Q: What is the target, and where does the binder sit on it?

A: The target is a co-chaperone DjlA N-terminal domain-containing protein from Bacteroidota. Its site is a mostly helical surface, with hydrophobic side chains bordered by charged ones. The 73-residue minibinder lays its second helix across it.

Q: The target sequence is: MSKIDQLFKEYTQERFIKLNKEQFVYIVNLFPALRVVMSDGIVDQEEWVTVKRLAKILGDEFASDDLGEEKEENLMLIYRAEFRHLVRNLDKWQDKFLAALKDYFNENEPAREFVVETMYLFASASDGVSEEENEDIEFLTKELGLEDIEL

The starting binder is: REVTPEEFAAIDAEIAPENAADNAALEVEIGEIIEEAGGDPELARPRILYAKIRRDNKQQKRRRRKIRAVAAQ

Folding the sequences together gives this model.
């Protein structure tokens, strides 16, 4: 059982959410960006708008899936709630999410660029990244083996 | 300073052609991804989703830069 499979079972059972594994994987892919958001302890308005827009894109993409009676708007709200939960509970989930994500890259190369892009998207400045955000991005890049990704 | 509703509208109008070009490029990219997946939309989905998110990120970054420039006036 992969680390993604183990995390999927643990997380969805504890959170009582009905996502399939594919839908859950994108929460894992976005976790590093959420970690960067918490670098200075403050999620500013523009960062939170960005998170909400990503939740909408995810909800729209999976709207045609048959999740019983779930609809596009419901999936978006699930993603928003789980992103907020992770932001508030980083200490609990960080090691498991990062380990699962690094393992996931072995079979899913395109996710590496996505993770790097989303970390920089959540940084607050288009012309630069705060020192705290830059330190966290550097740490996450090393932890996840992403040093070769260039934007 | 705060950006007014009229200024937001002007920014959105200014960036609209570039955003439309990004959207058109995305549609071409999606077609290529589906073709590479042998016409199976479920096999193509991870790549399509990353492309959609990447395009949205680019457009939001463009908009943020314009808003910040106006706010600094």
């Amino acid at each position: 059982m992969s680390k993604i499979d183990q995390l999927f079972k643990e997380y969805t059972q504890e959170r009582f959410i009905k996502l399939n594994k594919e839908q859950f994987v994108y929460i894992v892919n976005l976790f590093p960006a959420l970690r960067v958001v918490m670098s200075d302890g403050i999620v500013d308005q523009e960062e939170w708008v960005t998170v909400k827009r990503l939740a909408k894109i995810l909800g729209d993409e999976f709207a045609s899936d048959d999740l019983g009676e779930e609809k596009e708007e419901n999936l978006m709200l699930i993603y928003r709630a789980e992103f907020r939960h992770l932001v508030r509970n980083l200490d609990k989930w960080q090691d498991k999410f990062l380990a699962a994500l690094k393992d996931y890259f072995n079979e899913n190369e395109p996710a590496r660029e996505f993770v790097v892009e989303t970390m920089y998207l959540f940084a607050s400045a288009s012309d630069g990244v705060s020192e705290e955000e830059n330190e966290d991005i550097e740490f996450l890049t090393k932890e996840l083996g992403l040093e070769d990704i260039e934007l | 300073r705060e950006v007014t509703p009229e200024e937001f509208a002007a920014i959105d109008a200014e960036i609209a052609p570039e955003n439309a070009a990004d959207n058109a490029a995305l549609e071409v990219e999606i077609g290529e991804i589906i073709e590479e997946a042998g016409g199976d939309p479920e096999l193509a989905r991870p790549r399509i989703l990353y492309a959609k998110i990447r395009r949205d990120n680019k457009q939001q970054k463009r908009r943020r830069r314009k808003i910040r420039a106006v706010a600094a006036q």

What is the evidence for how they interact?

A: All structures and binding changes here are computed predictions, not laboratory measurements. At the start, binder Leu49, Tyr50 and Ile53 cover the hydrophobic patch, while binder Arg45, Lys52, Asp56 and Arg68 form salt bridges. Every swap is in the binder's second helix, and each variant is compared with the baseline, the best design so far.

Q: Is swapping Arg45 to Met and Ile53 to Tyr predicted to help or harm binding?

A: It harms predicted binding greatly. Binder Arg45 pairs with target Glu22, Glu61 and Asp65, while binder Ile53 nestles against target Leu54, Ile57 and Phe114. The variant cannot be placed reliably. Lost charge or crowding by tyrosine could be responsible.

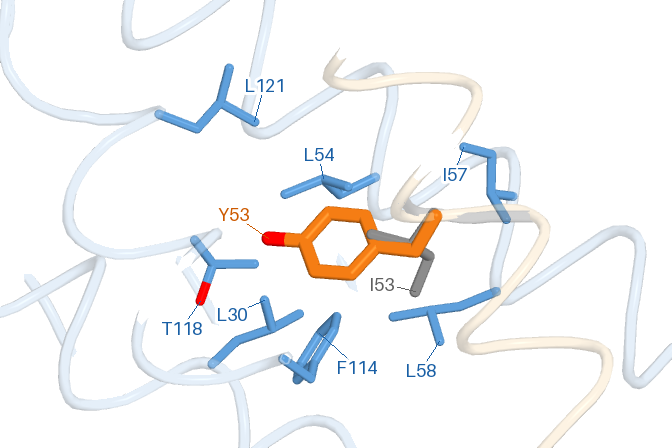
Ile53 to Tyr, overlaid on the earlier pose, with the old side chain gray, the new one orange, and target residues including Leu54, Ile57 and Phe114 blue. Each close-up shows one of several predicted models, with close polar atoms joined by dashes; the discussion ignores those that don't recur across predictions.

Q: Is the Asp56 to His variant likely to gain or lose affinity?

A: It is expected to lose a great deal. Binder Asp56 forms a salt bridge with target Arg53 and rests against target Ile57. With histidine, no dependable binding arrangement emerges, which suggests that the small, negative side chain matters here.

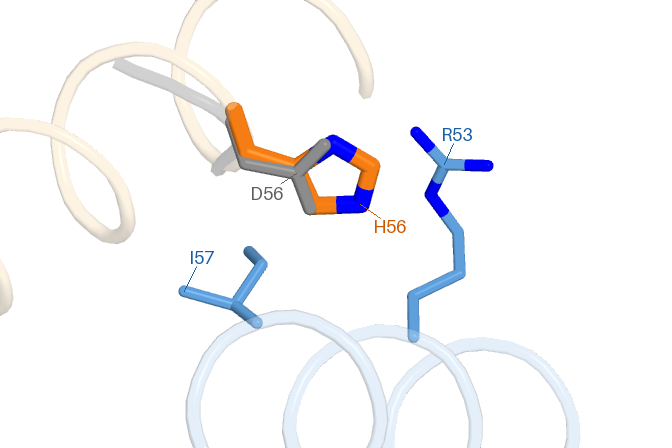
Asp56 to His, overlaid on the earlier pose beside target Arg53 and Ile57.

Q: Do Lys52 to Asn and Asp56 to Trp leave the target bound more firmly in the predictions?

A: No, less firmly, as modelled. The new asparagine touches target Ile57 and the tryptophan lies against target Arg53, but the old side chains' salt bridges to target Glu61 and Arg53 are gone. Packing apparently does not make up for them.

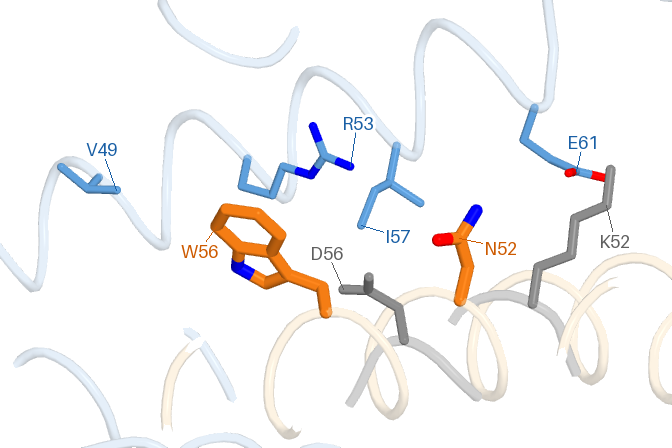
Lys52 to Asn and Asp56 to Trp, with target Arg53, Ile57 and Glu61.

Q: How does Glu42 to Val stack up against the baseline?

A: Ahead of it in predicted binding, so this becomes the baseline. The glutamate has no steady target contact, and valine only grazes target Glu22. Removing a negative charge near that acid may ease repulsion. Elsewhere, binder Arg45, Ile53 and Lys61 gain contact with target Tyr26, Leu121 and Ala125, respectively.

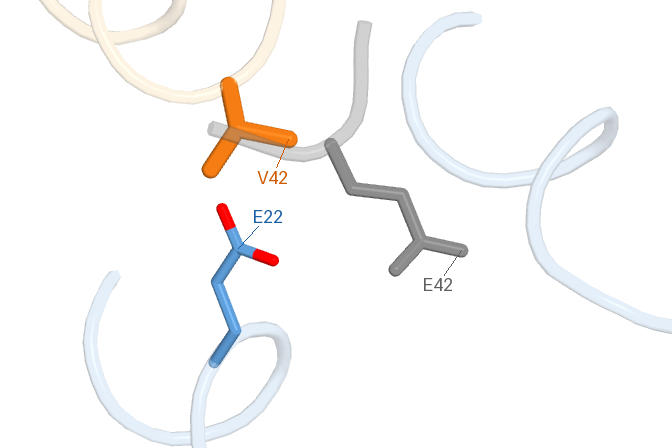
Glu42 to Val, beside target Glu22.

Q: Is modelled complex formation favoured or disfavoured by Leu49 to Phe with Gln60 to Leu?

A: Strongly disfavoured, in the prediction. Binder Leu49 sits against target Tyr26, Leu58 and Glu61. Phenylalanine leaves that glutamate and adds target Leu30, Leu54, Ile57 and Phe114, while either residue at binder position 60 touches target Arg53. Binder Tyr50 and Asn57 lose contacts, so the ring may unseat the helix, though the swaps are not separated.

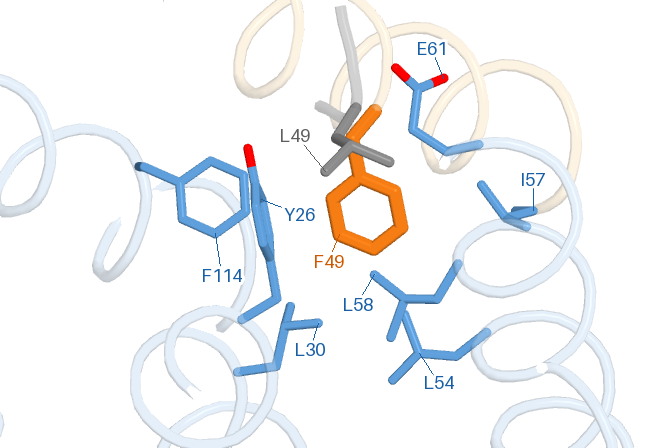
Leu49 to Phe, among target Tyr26, Leu30, Leu54, Leu58 and Phe114.

Q: Is Arg64 to Leu expected to make a weaker binder?

A: Not weaker, just about equivalent in the prediction, so the baseline stays. Arginine's hydrogen bond to the backbone of target Ala125 gives way to leucine's contact with target Glu46. That bond seems dispensable, or the new packing offsets its loss.

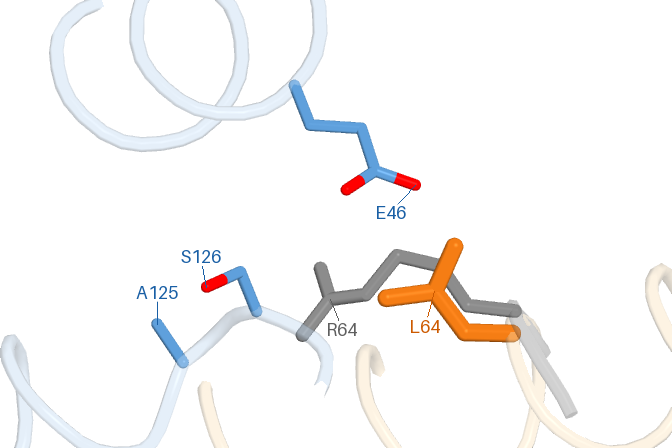
Arg64 to Leu, with target Glu46, Ala125 and Ser126.

Q: Does Leu49 to Ala with Lys61 to Phe help or harm computed binding?

A: It harms computed binding severely, and the binder's placement becomes uncertain. Alanine removes most of the side chain that meets target Tyr26 and Leu58. Phenylalanine cannot reproduce lysine's hydrogen bond to the backbone of target Ser124. Either loss could contribute.

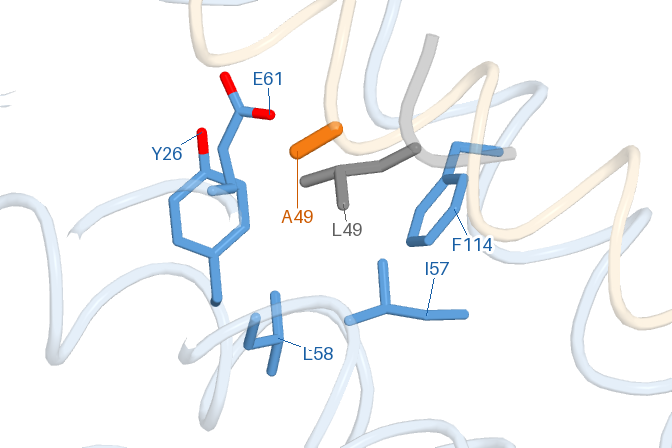
Leu49 to Ala, with target Tyr26, Leu58 and Glu61.

Q: Is a variant with Pro46 to Lys and Lys61 to Asn likely to gain or lose affinity?

A: It is predicted to lose affinity. The proline only brushes target Tyr26 and Phe114, whereas lysine meets target Tyr26 and Asn108 and hydrogen-bonds to target Tyr104. At binder position 61, the hydrogen bond shifts from the backbone of target Ser124 to that of Leu121. These contacts do not clearly explain the decline.

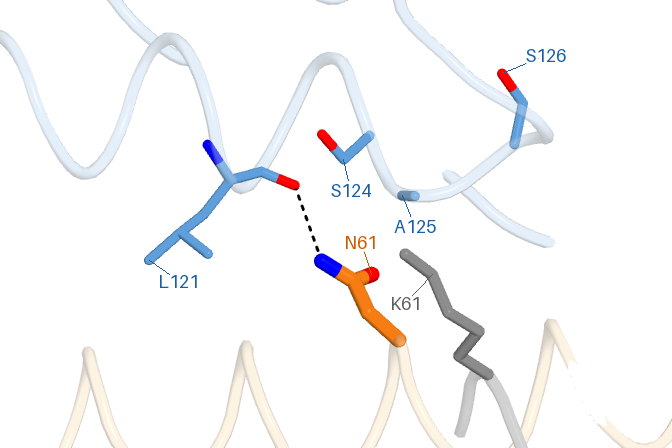
Lys61 to Asn, with target Leu121, Ser124 and Ala125.

Q: Would Asp56 to Glu and Gln60 to Asn be expected to hold the target more firmly?

A: No, far less firmly, as computed. Glutamate keeps aspartate's salt bridge to target Arg53, while the shorter asparagine scarcely reaches that arginine, which glutamine lies against. The charges are unchanged, so side-chain length may matter at one or both positions.

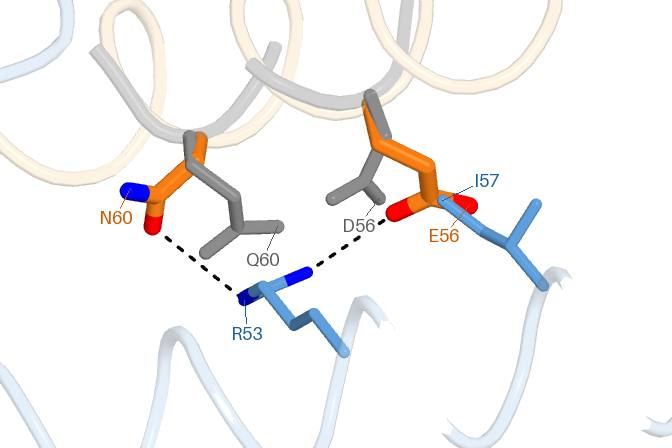
Asp56 to Glu and Gln60 to Asn, with target Arg53 and Ile57.

Q: How does Leu49 to Phe with Arg54 to Val compare with the baseline?

A: Far behind it in predicted binding. The ring again reaches beyond leucine's partners to target Leu30, Leu54, Ile57 and Phe114, while valine nearly loses arginine's contact with target Leu121. Another setback involving Phe49 casts suspicion on its bulk, although the valine may also cost something.

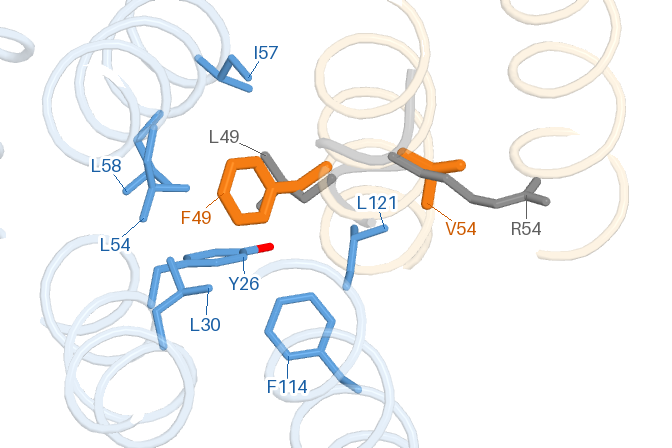
Leu49 to Phe and Arg54 to Val, with target Leu30, Leu54, Phe114 and Leu121.

Q: Do Asp56 to Asn and Arg64 to Tyr favour or disfavour the modelled complex?

A: They are predicted to disfavour it heavily. Neutral asparagine still touches target Ile57 but loses the salt bridge to target Arg53. Tyrosine trades arginine's hydrogen bond for packing against target Glu46 and Ala125. Since binder position 64 tolerates leucine, the lost bridge is the likelier cause, though unproven.

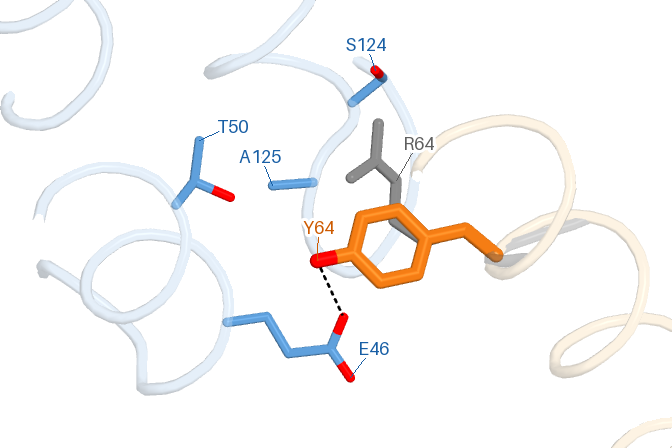
Arg64 to Tyr near target Glu46 and Ala125, with the old binder overlaid on the new pose.

Q: Do Ile48 to Arg and Tyr50 to Phe make a weaker binder in the predictions?

A: Not weaker; it is predicted to be stronger, and both swaps join Val42 in the baseline. Isoleucine hardly reaches target Glu61, whereas arginine forms a salt bridge with it. Phenylalanine keeps tyrosine's contacts with target Phe114, Glu117 and Thr118 and adds Leu121. The charge pairing and the more hydrophobic ring may both contribute.

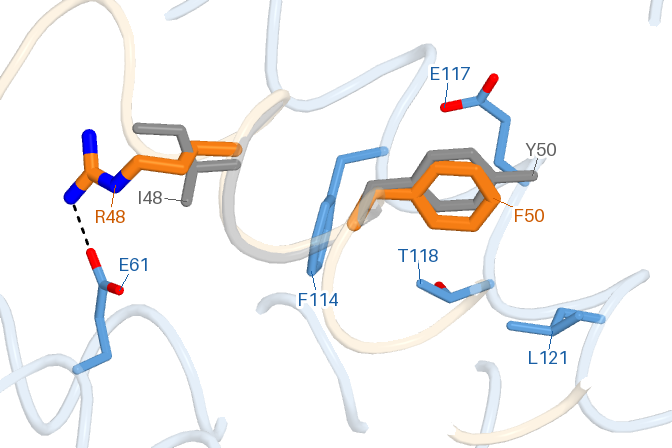
Ile48 to Arg and Tyr50 to Phe, with target Glu61, Phe114 and Leu121.

Q: Does Phe50 to Met help or harm predicted binding?

A: Neither, really; the prediction is about level, and Phe50 stays. Methionine touches the same target residues, Phe114, Glu117, Thr118 and Leu121, suggesting that a flexible hydrophobic chain can stand in for the ring.

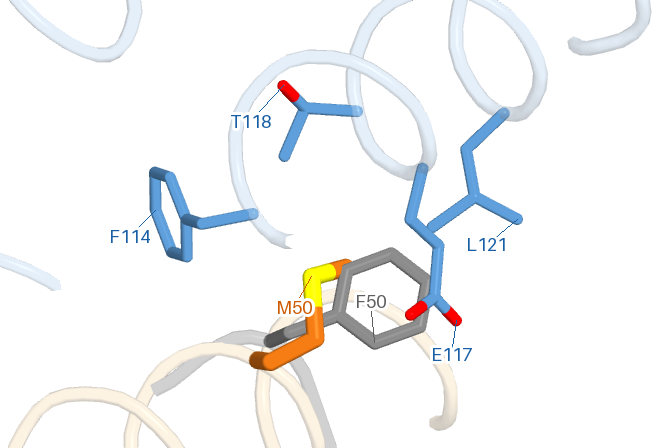
Phe50 to Met, with target Phe114, Glu117, Thr118 and Leu121.

Q: Is the Arg45 to Lys variant likely to gain or lose affinity?

A: It is expected to lose affinity. Lysine keeps the salt bridges to target Glu22 and Asp65, but loses the one to Glu61 and the contact with target Phe62. Arginine's broad, flat charged group probably spans this acidic cluster better.

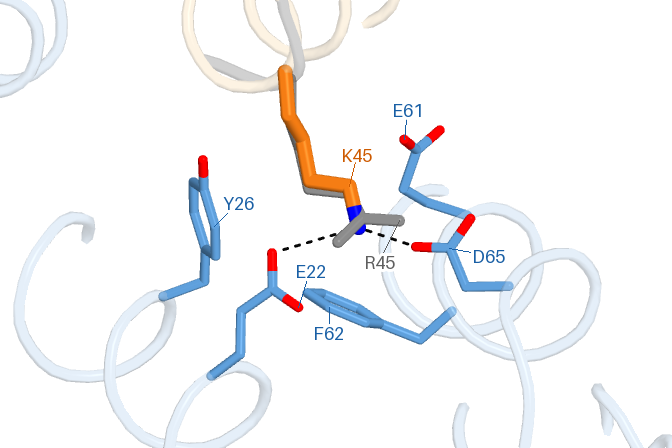
Arg45 to Lys, with target Glu22, Glu61, Phe62 and Asp65.

Q: Is Phe50 to Leu predicted to leave the target bound more firmly?

A: No, about as firmly in the prediction, so the baseline is unchanged. Leucine retains target Phe114 and Glu117 but gives up Thr118 and Leu121. A new salt bridge between binder Arg54 and target Glu117 may help compensate.

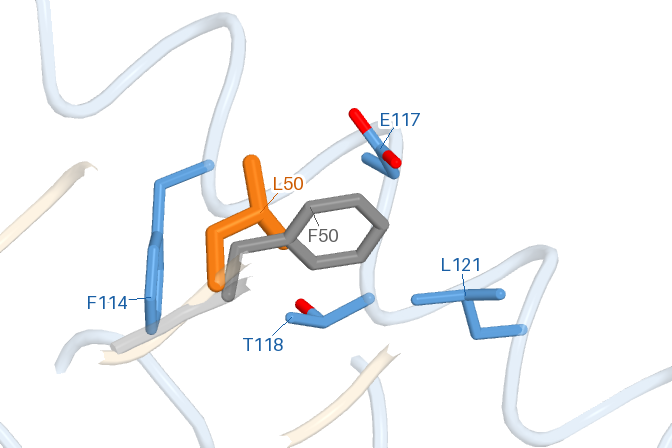
Phe50 to Leu, with target Phe114, Glu117, Thr118 and Leu121.

Q: Where does Leu49 to Phe with Phe50 to Asn stand against the baseline?

A: Far behind on computed binding. Binder Phe49 gains target Leu30, Leu54 and Ile57 but leaves Tyr26 and Glu61. Asparagine loses target Thr118 and hydrogen-bonds to Glu117, placing a polar group beside hydrophobic target Phe114 and Leu121. That may be costly, and the result also fits a poor match for Phe49.

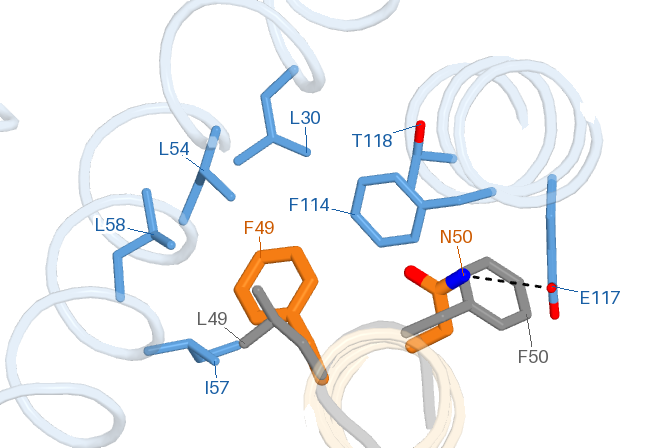
Leu49 to Phe and Phe50 to Asn, with target Leu30, Leu54, Phe114 and Glu117.

Q: Is modelled complex formation favoured or disfavoured by Pro46 to Phe with Asn57 to Met?

A: Favoured, by prediction, and both swaps enter the baseline. Where proline only skims the surface, phenylalanine settles among target Tyr26, Asn29, Tyr104, Pro110, Ala111 and Phe114. Methionine keeps asparagine's contact with target Leu121 and adds Phe122 and Ala125. Both plausibly bury more hydrophobic surface, but their shares cannot be separated.

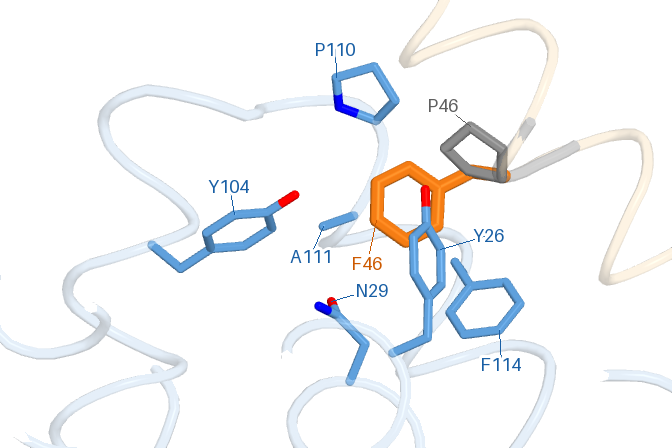
Pro46 to Phe, with target Tyr26, Tyr104, Pro110 and Phe114.

Q: Which design is best overall?

A: The one combining Glu42 to Val, Pro46 to Phe, Ile48 to Arg, Tyr50 to Phe and Asn57 to Met. It is predicted to bind far better than the start, with a confidently modelled interface.

Its sequence is: REVTPEEFAAIDAEIAPENAADNAALEVEIGEIIEEAGGDPVLARFRRLFAKIRRDMKQQKRRRRKIRAVAAQ

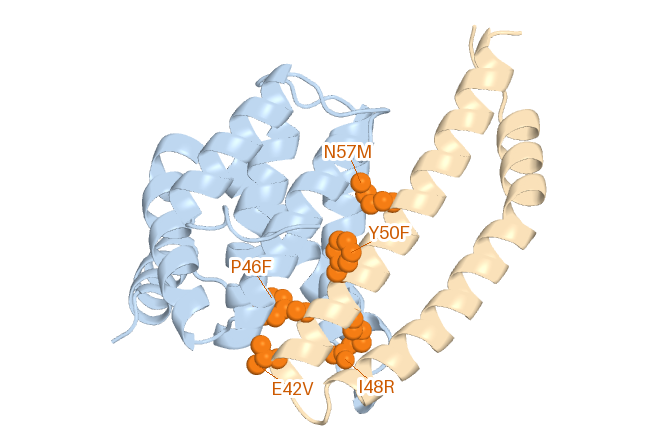
The whole final complex, with the target pale blue, the binder pale orange and the side chains that differ from the start as orange spheres.

Q: What does this target want from a binder?

A: The predictions favour a helix with a hydrophobic face and matching charges along its edges. Binder Leu49 and Ile53 form the centre, flanked by Phe46 and Met57, which are supported only as a pair. Position 50 accepts phenylalanine, methionine or leucine about equally. At the edges, the predictions favour binder Arg45 and probably Arg48 facing the acids around target Glu61, neutral Val42 near target Glu22, and Asp56 opposite target Arg53. Binder position 64 appears less demanding.

They argue against replacing binder Arg45, even with lysine, or disturbing Asp56. Larger or smaller residues at 49, tyrosine at 53 and asparagine at 50 also look risky, though each appears only alongside another swap. Fit and charge seem to matter more than how many target residues a side chain touches.